The target is a histone deacetylase from Pentapetalae: MEFWGVEVKSGQPLKVNLGEGKVLHLSQACLGEIKNTKSSDSVCLYVNVDGKKLVLGTLNSEKLPQQLFDLVFDKDFQISHNWKNGSVFFYGYKADQPIDGPSYPSRI

The starting nanobody, numbered sequentially along its chain, is: QVQLVESGGGLVQAGGSLRLSCAASGSILSKTPVGWYRQAPGKQRELVAAIFIGGLTVYADSVKGRFTLSRDNAKNTVYLQMNSLKPEDTAVYYCNVFSGRQYWGQGTQVTVSS

Predicted structure:
Amino acid sequence: MEFWGVEVKSGQPLKVNLGEGKVLHLSQACLGEIKNTKSSDSVCLYVNVDGKKLVLGTLNSEKLPQQLFDLVFDKDFQISHNWKNGSVFFYGYKADQPIDGPSYPSRI
Amino acid sequence: QVQLVESGGGLVQAGGSLRLSCAASGSILSKTPVGWYRQAPGKQRELVAAIFIGGLTVYADSVKGRFTLSRDNAKNTVYLQMNSLKPEDTAVYYCNVFSGRQYWGQGTQVTVSS
């Protein structure tokens, strides 16, 4: 098991490569530095896997600057967001793929 | 600049307990994911426990049910309670913070005698 984390910069979608025989548990997203503490930015988080773009969730710079997930990926994917004012950080961990487990419910 | 200081390591008999502490400057431990890694001689460093900002904890299968990770925001400290220790838990334990990149302490030795 190994910590995993990435910064996704404004306007720069990031491809995540899992490596052979690995799964990635996406556990958390949080906004980076909030430069204007008086603004209330809504931030939409996206994932693209197998050509499908899906919404992971919505953050808010004032009310909800971080969110927890319980998502498991067994394929490479791309992460993006629509925040113009900074980066979004994504955290989780990598583990070995289960040999005989059921399908993960959050597979896309 | 992030500075992490681990403490609480030592020599303990099998079946015993230790509580490791990780202290940091400022409030970084309440604002970032925090992990405990260990490295036994001749082995790769492995993540054994982590706590995320919302309080979600995850554990390696080898320590699940024996180790408990907690955070005390008032003391800016993260604790690893290690119970039912085994000789295979012998390692240097490192506190780790993930804030844009990983930051490491210098480690604390845990030795479990049989």

All structures and effects on binding here are computed, and none has been tested experimentally.

The predicted outcome of N96Y, in the binder's CDR3, is a gain in binding. Both asparagine and tyrosine rest against target Phe3, but an aromatic ring is plausibly a better partner for it than a small polar amide. The surroundings shift too: binder Leu56 picks up target Leu68, while binder Tyr37, Ala50 and Phe52 lose their packing against Phe3. This mutant becomes the current lead.

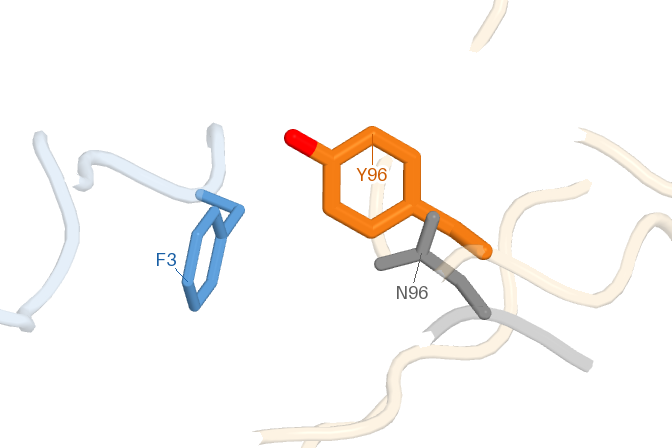
N96Y beside target Phe3, with the old side chain in gray, the new one in orange and the target in blue. Here and below, any dashes link polar atoms that lie close in one sampled model; a bond that most other predictions lack is treated as absent in the text.

L56R/Y59H, both in CDR2, makes the nanobody bind far better in the prediction. Arg56 keeps leucine's contact with target Leu68 and adds hydrogen bonds to the backbone of target Ser27 and Phe69. Position 59 only grazes target Met1, before and after. Elsewhere, binder Tyr37 regains its packing against target Phe3, and binder Phe98 meets target Phe89. The contacts point toward the arginine, although this mutant cannot separate the two substitutions. Both carry forward.

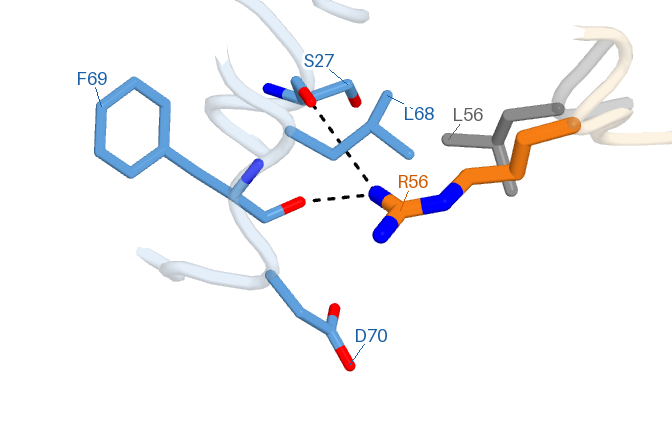
L56R with target Ser27, Leu68, Phe69 and Asp70.

If the binder undergoes F52Y/F98Y, its complex is expected to form far less readily. In the current lead, CDR2 Phe52 lies against target Ser27, Gln28, Tyr91 and Gly92, while CDR3 Phe98 covers target Gly5, Val6, Phe89 and Tyr91. The mutant cannot be placed reliably on the target. An added hydroxyl may be hard to accommodate at either site, but there is no telling which. Both phenylalanines stay.

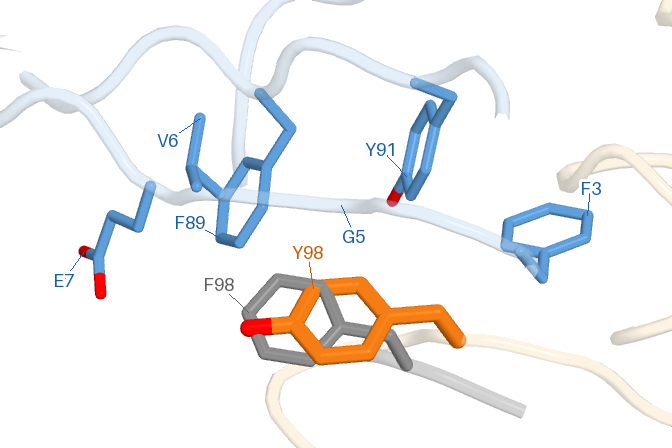
F98Y among target Phe3, Gly5, Val6, Phe89 and Tyr91.

The computed consequence of F98M is greatly weakened binding. Methionine keeps only the contact with target Gly5, giving up Val6, Phe89 and Tyr91, including a backbone hydrogen bond with the last. A flexible hydrophobic chain seems a poor replacement for a flat ring on this partly aromatic strand surface.

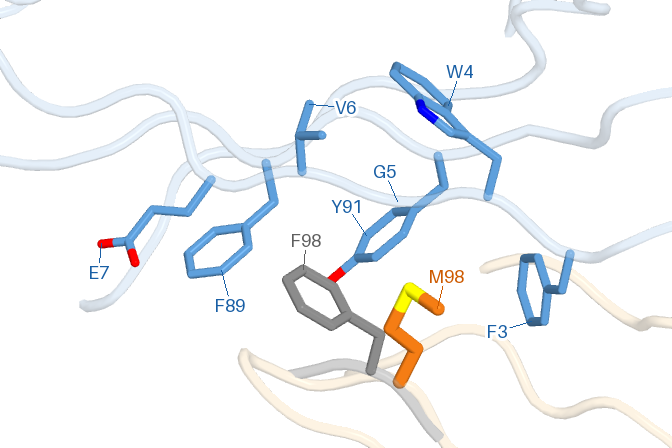
F98M with target Phe3 through Glu7, Phe89 and Tyr91.

For F98M/G100L, the modeled outcome is a loss of binding. Here Met98 touches target Phe3, Trp4, Gly5 and Tyr91 but misses Val6 and Phe89, and binder Phe52 also reaches Phe3. In CDR3, Gly100 skims target Glu7 and Phe89, whereas Leu100 finds no lasting partner. The loss is smaller than with F98M alone, so leucine may help indirectly through the loop's shape. Neither substitution is kept.

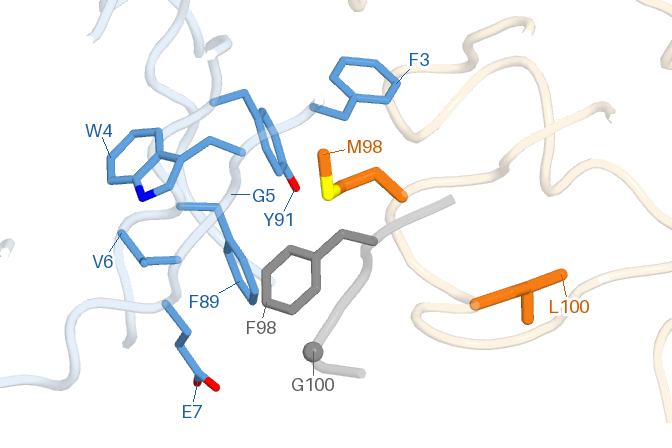
F98M/G100L near target Phe3, Trp4, Gly5, Glu7, Phe89 and Tyr91.

S99D, in CDR3, is predicted to make the nanobody bind better. Serine brushes target Phe89, and aspartate brushes both Phe89 and Tyr91. Such faint contacts do not explain the gain. Asp99 joins the current lead.

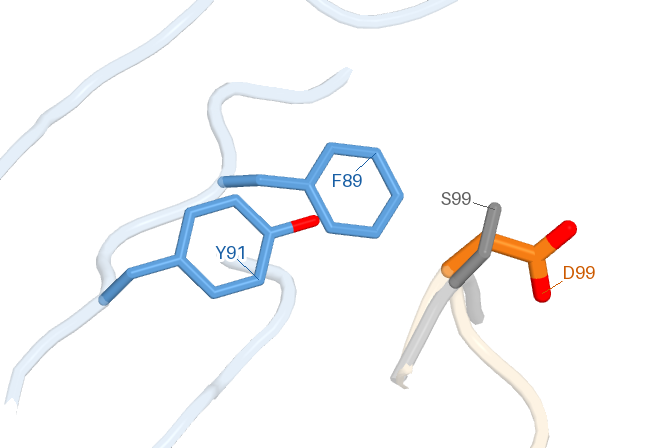
S99D next to target Phe89 and Tyr91.

With R56K, the modeled complex forms about as readily. Lysine does what arginine does in the current lead, lying against target Leu68 and hydrogen bonding to the backbone of target Phe69. A long aliphatic stem with a positively charged donor at its tip appears to be enough. With no clear gain, Arg56 stays.

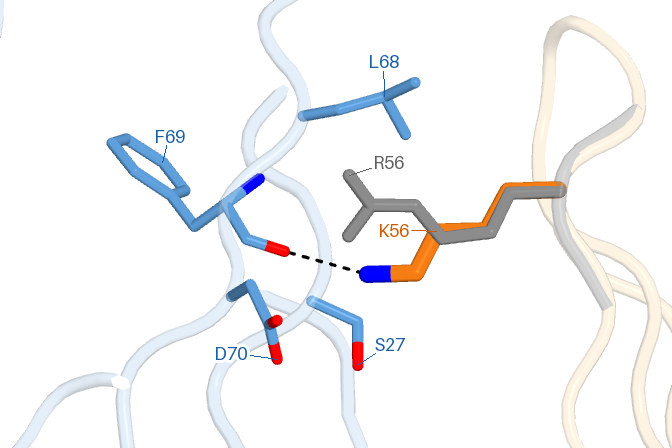
R56K alongside target Ser27, Leu68, Phe69 and Asp70.

The expected consequence of I53R, in CDR2, is much weaker binding. Ile53 nestles against target Gln28, Cys30 and Gln66 and makes a backbone hydrogen bond with Gln28. The mutant has no dependable bound arrangement, so it is only an inference that arginine is too long or too charged for this spot.

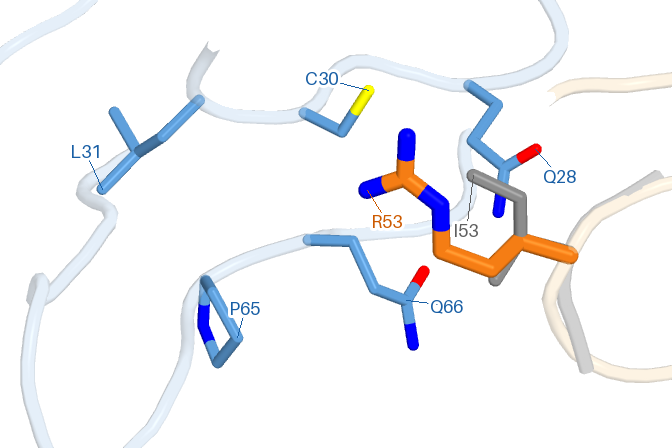
I53R laid onto the current lead's pose, with target Gln28, Cys30, Leu31, Pro65 and Gln66.

The outcome of F98V is a large predicted loss of binding. Phenylalanine spans target Gly5, Val6 and Phe89, while the valine mutant yields no trustworthy model of the complex. Valine probably lacks the reach, and, as with methionine, being hydrophobic does not seem sufficient.

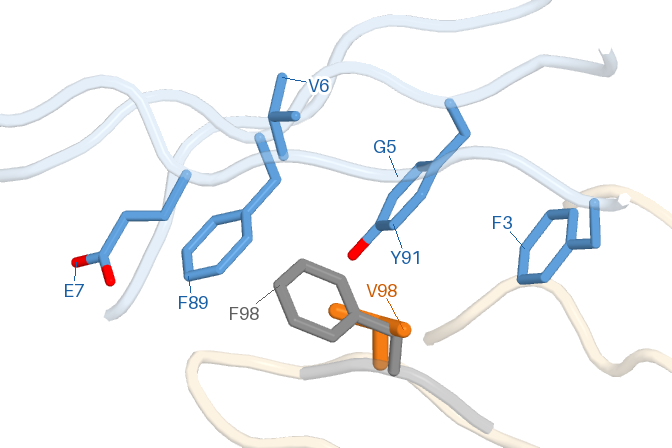
F98V facing target Phe3, Gly5, Val6, Phe89 and Tyr91.

R56W makes the nanobody bind worse in the calculation. Tryptophan leans on target Ser27 and loses both the contact with target Leu68 and the hydrogen bond to the target's Phe69 backbone. Since lysine preserves both, the likely requirement is a flexible donor, which a rigid indole imitates poorly.

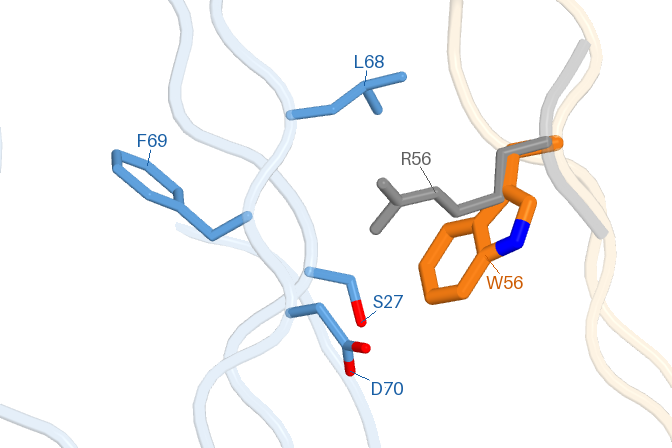
R56W with target Ser27, Leu68, Phe69 and Asp70.

If the binder takes V58I in CDR2, its complex is predicted to form about as readily. Isoleucine keeps valine's contact with target Tyr93 and extends to target Met1, while binder Phe52 gains target Phe3. There seems to be room for the extra carbon, but more contact brings no evident benefit, and Val58 remains.

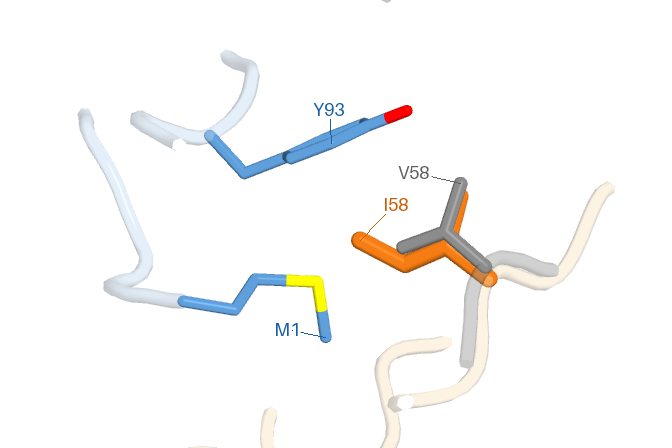
V58I near target Met1 and Tyr93.

The modeled consequence of H59G is preserved binding. Histidine and glycine both make only glancing contact with target Met1, which binder Val58 now touches as well. His59 stays, but its side chain looks dispensable. That supports the idea that Arg56 drives the gain from L56R/Y59H, though a benefit from removing tyrosine is not excluded.

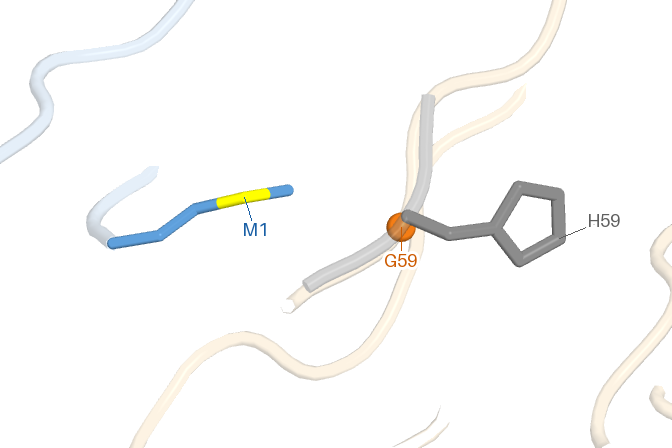
H59G beside target Met1.

The computed outcome of P33A/D99G is a large loss of binding. CDR1 Pro33 sits against target Phe3 and Tyr91, whereas binder Asp99 only skirts target Phe89 and Tyr91. The mutant's placement is too uncertain to read contacts from. Losing the proline ring or loosening CDR3 with glycine could each contribute.

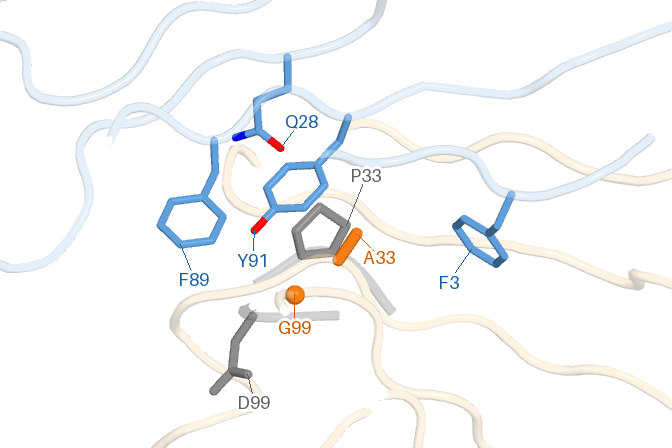
P33A/D99G with target Phe3, Gln28, Phe89 and Tyr91.

R56K/F98D is expected to make the nanobody bind worse. Lys56 again reproduces arginine's contacts with target Leu68 and Phe69. Asp98 touches only target Phe3, losing Gly5, Val6, Phe89 and the backbone hydrogen bond with Tyr91. Because R56K alone is neutral, the likely cause is a short, charged side chain replacing the ring on a largely nonpolar patch.

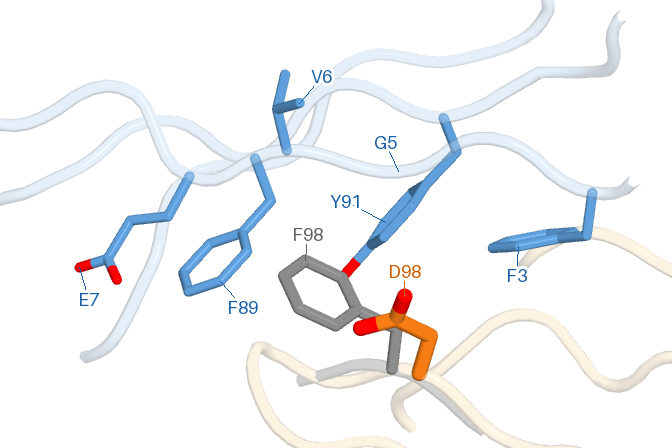
F98D among target Phe3, Gly5, Val6, Phe89 and Tyr91.

With P33Y, the complex is predicted to form far less readily. Proline fits against target Phe3 and Tyr91, and the tyrosine mutant settles into no convincing position. Aromatic neighbors do not guarantee room for another aromatic ring: tyrosine may crowd them, or CDR1 may depend on proline for its shape.

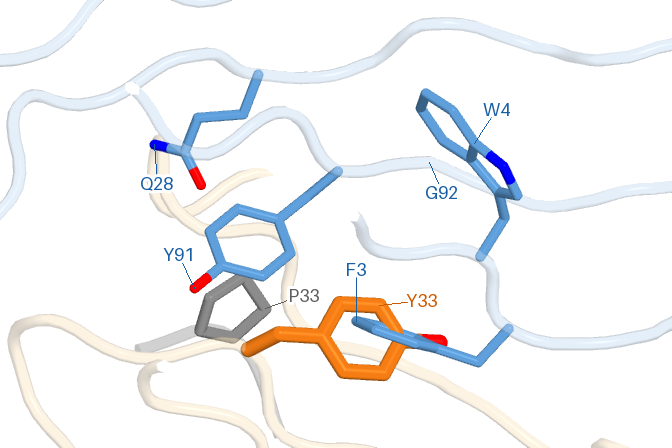
P33Y laid onto the current lead's pose, with target Phe3, Trp4, Gln28, Tyr91 and Gly92.

The consequence of Y96D is sharply weakened binding in the model. Tyr96 rests against target Phe3, but aspartate holds no consistent contact. Binder Phe98 also shifts, gaining target Phe3 and Tyr91 while leaving Phe89. Together with N96Y, this suggests that a large ring suits the position better than a short polar or charged group.

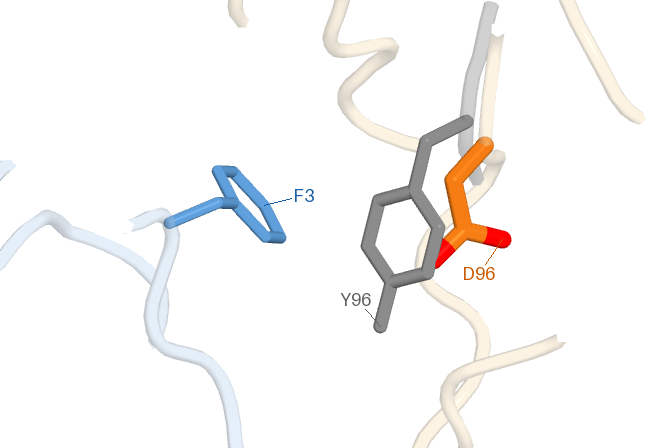
Y96D beside target Phe3.

The best design overall carries L56R/Y59H/N96Y/S99D. It has a confidently modeled interface and is predicted to bind far better than the starting nanobody.

Its sequence is: QVQLVESGGGLVQAGGSLRLSCAASGSILSKTPVGWYRQAPGKQRELVAAIFIGGRTVHADSVKGRFTLSRDNAKNTVYLQMNSLKPEDTAVYYCYVFDGRQYWGQGTQVTVSS

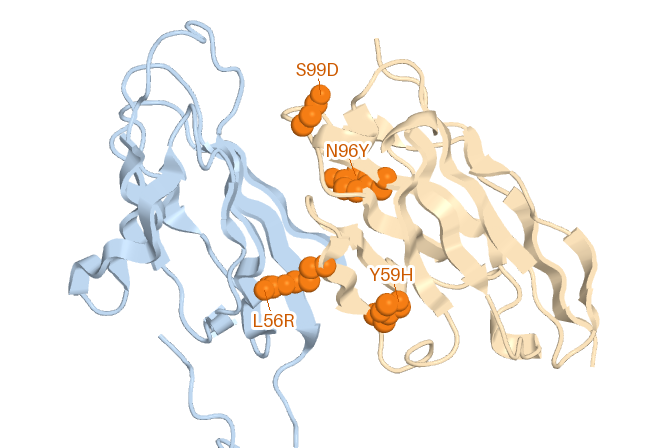
The final complex, with the target in pale blue, the binder in pale orange and the L56R/Y59H/N96Y/S99D side chains as orange spheres.

Against this target, the predictions favor close-fitting rings over the strand surface around Phe3, Phe89 and Tyr91. Target Phe3 is surrounded by binder Pro33, Tyr37, Leu47, Ala50 and Tyr96, with framework Tyr37 and Leu47 also hydrogen bonding to the backbone of target Phe3 and Met1, respectively. Position 96 does best with tyrosine, and position 98 with phenylalanine across target Gly5, Val6 and Phe89. Every mutant that replaces Phe98 fares worse.

In CDR2, the predictions favor keeping Phe52, although it is never varied alone, and the compact, hydrophobic Ile53 against target Gln28, Cys30 and Gln66. Position 56 suits arginine or lysine, which can run along target Leu68 to the Phe69 backbone. Positions 58 and 59 tolerate the substitutions tried, and Asp99 in CDR3 is preferred to serine for reasons the contacts leave open. For predicted binding, avoid short acidic side chains at 96 and 98, arginine at 53, tryptophan at 56 and replacing the proline at 33.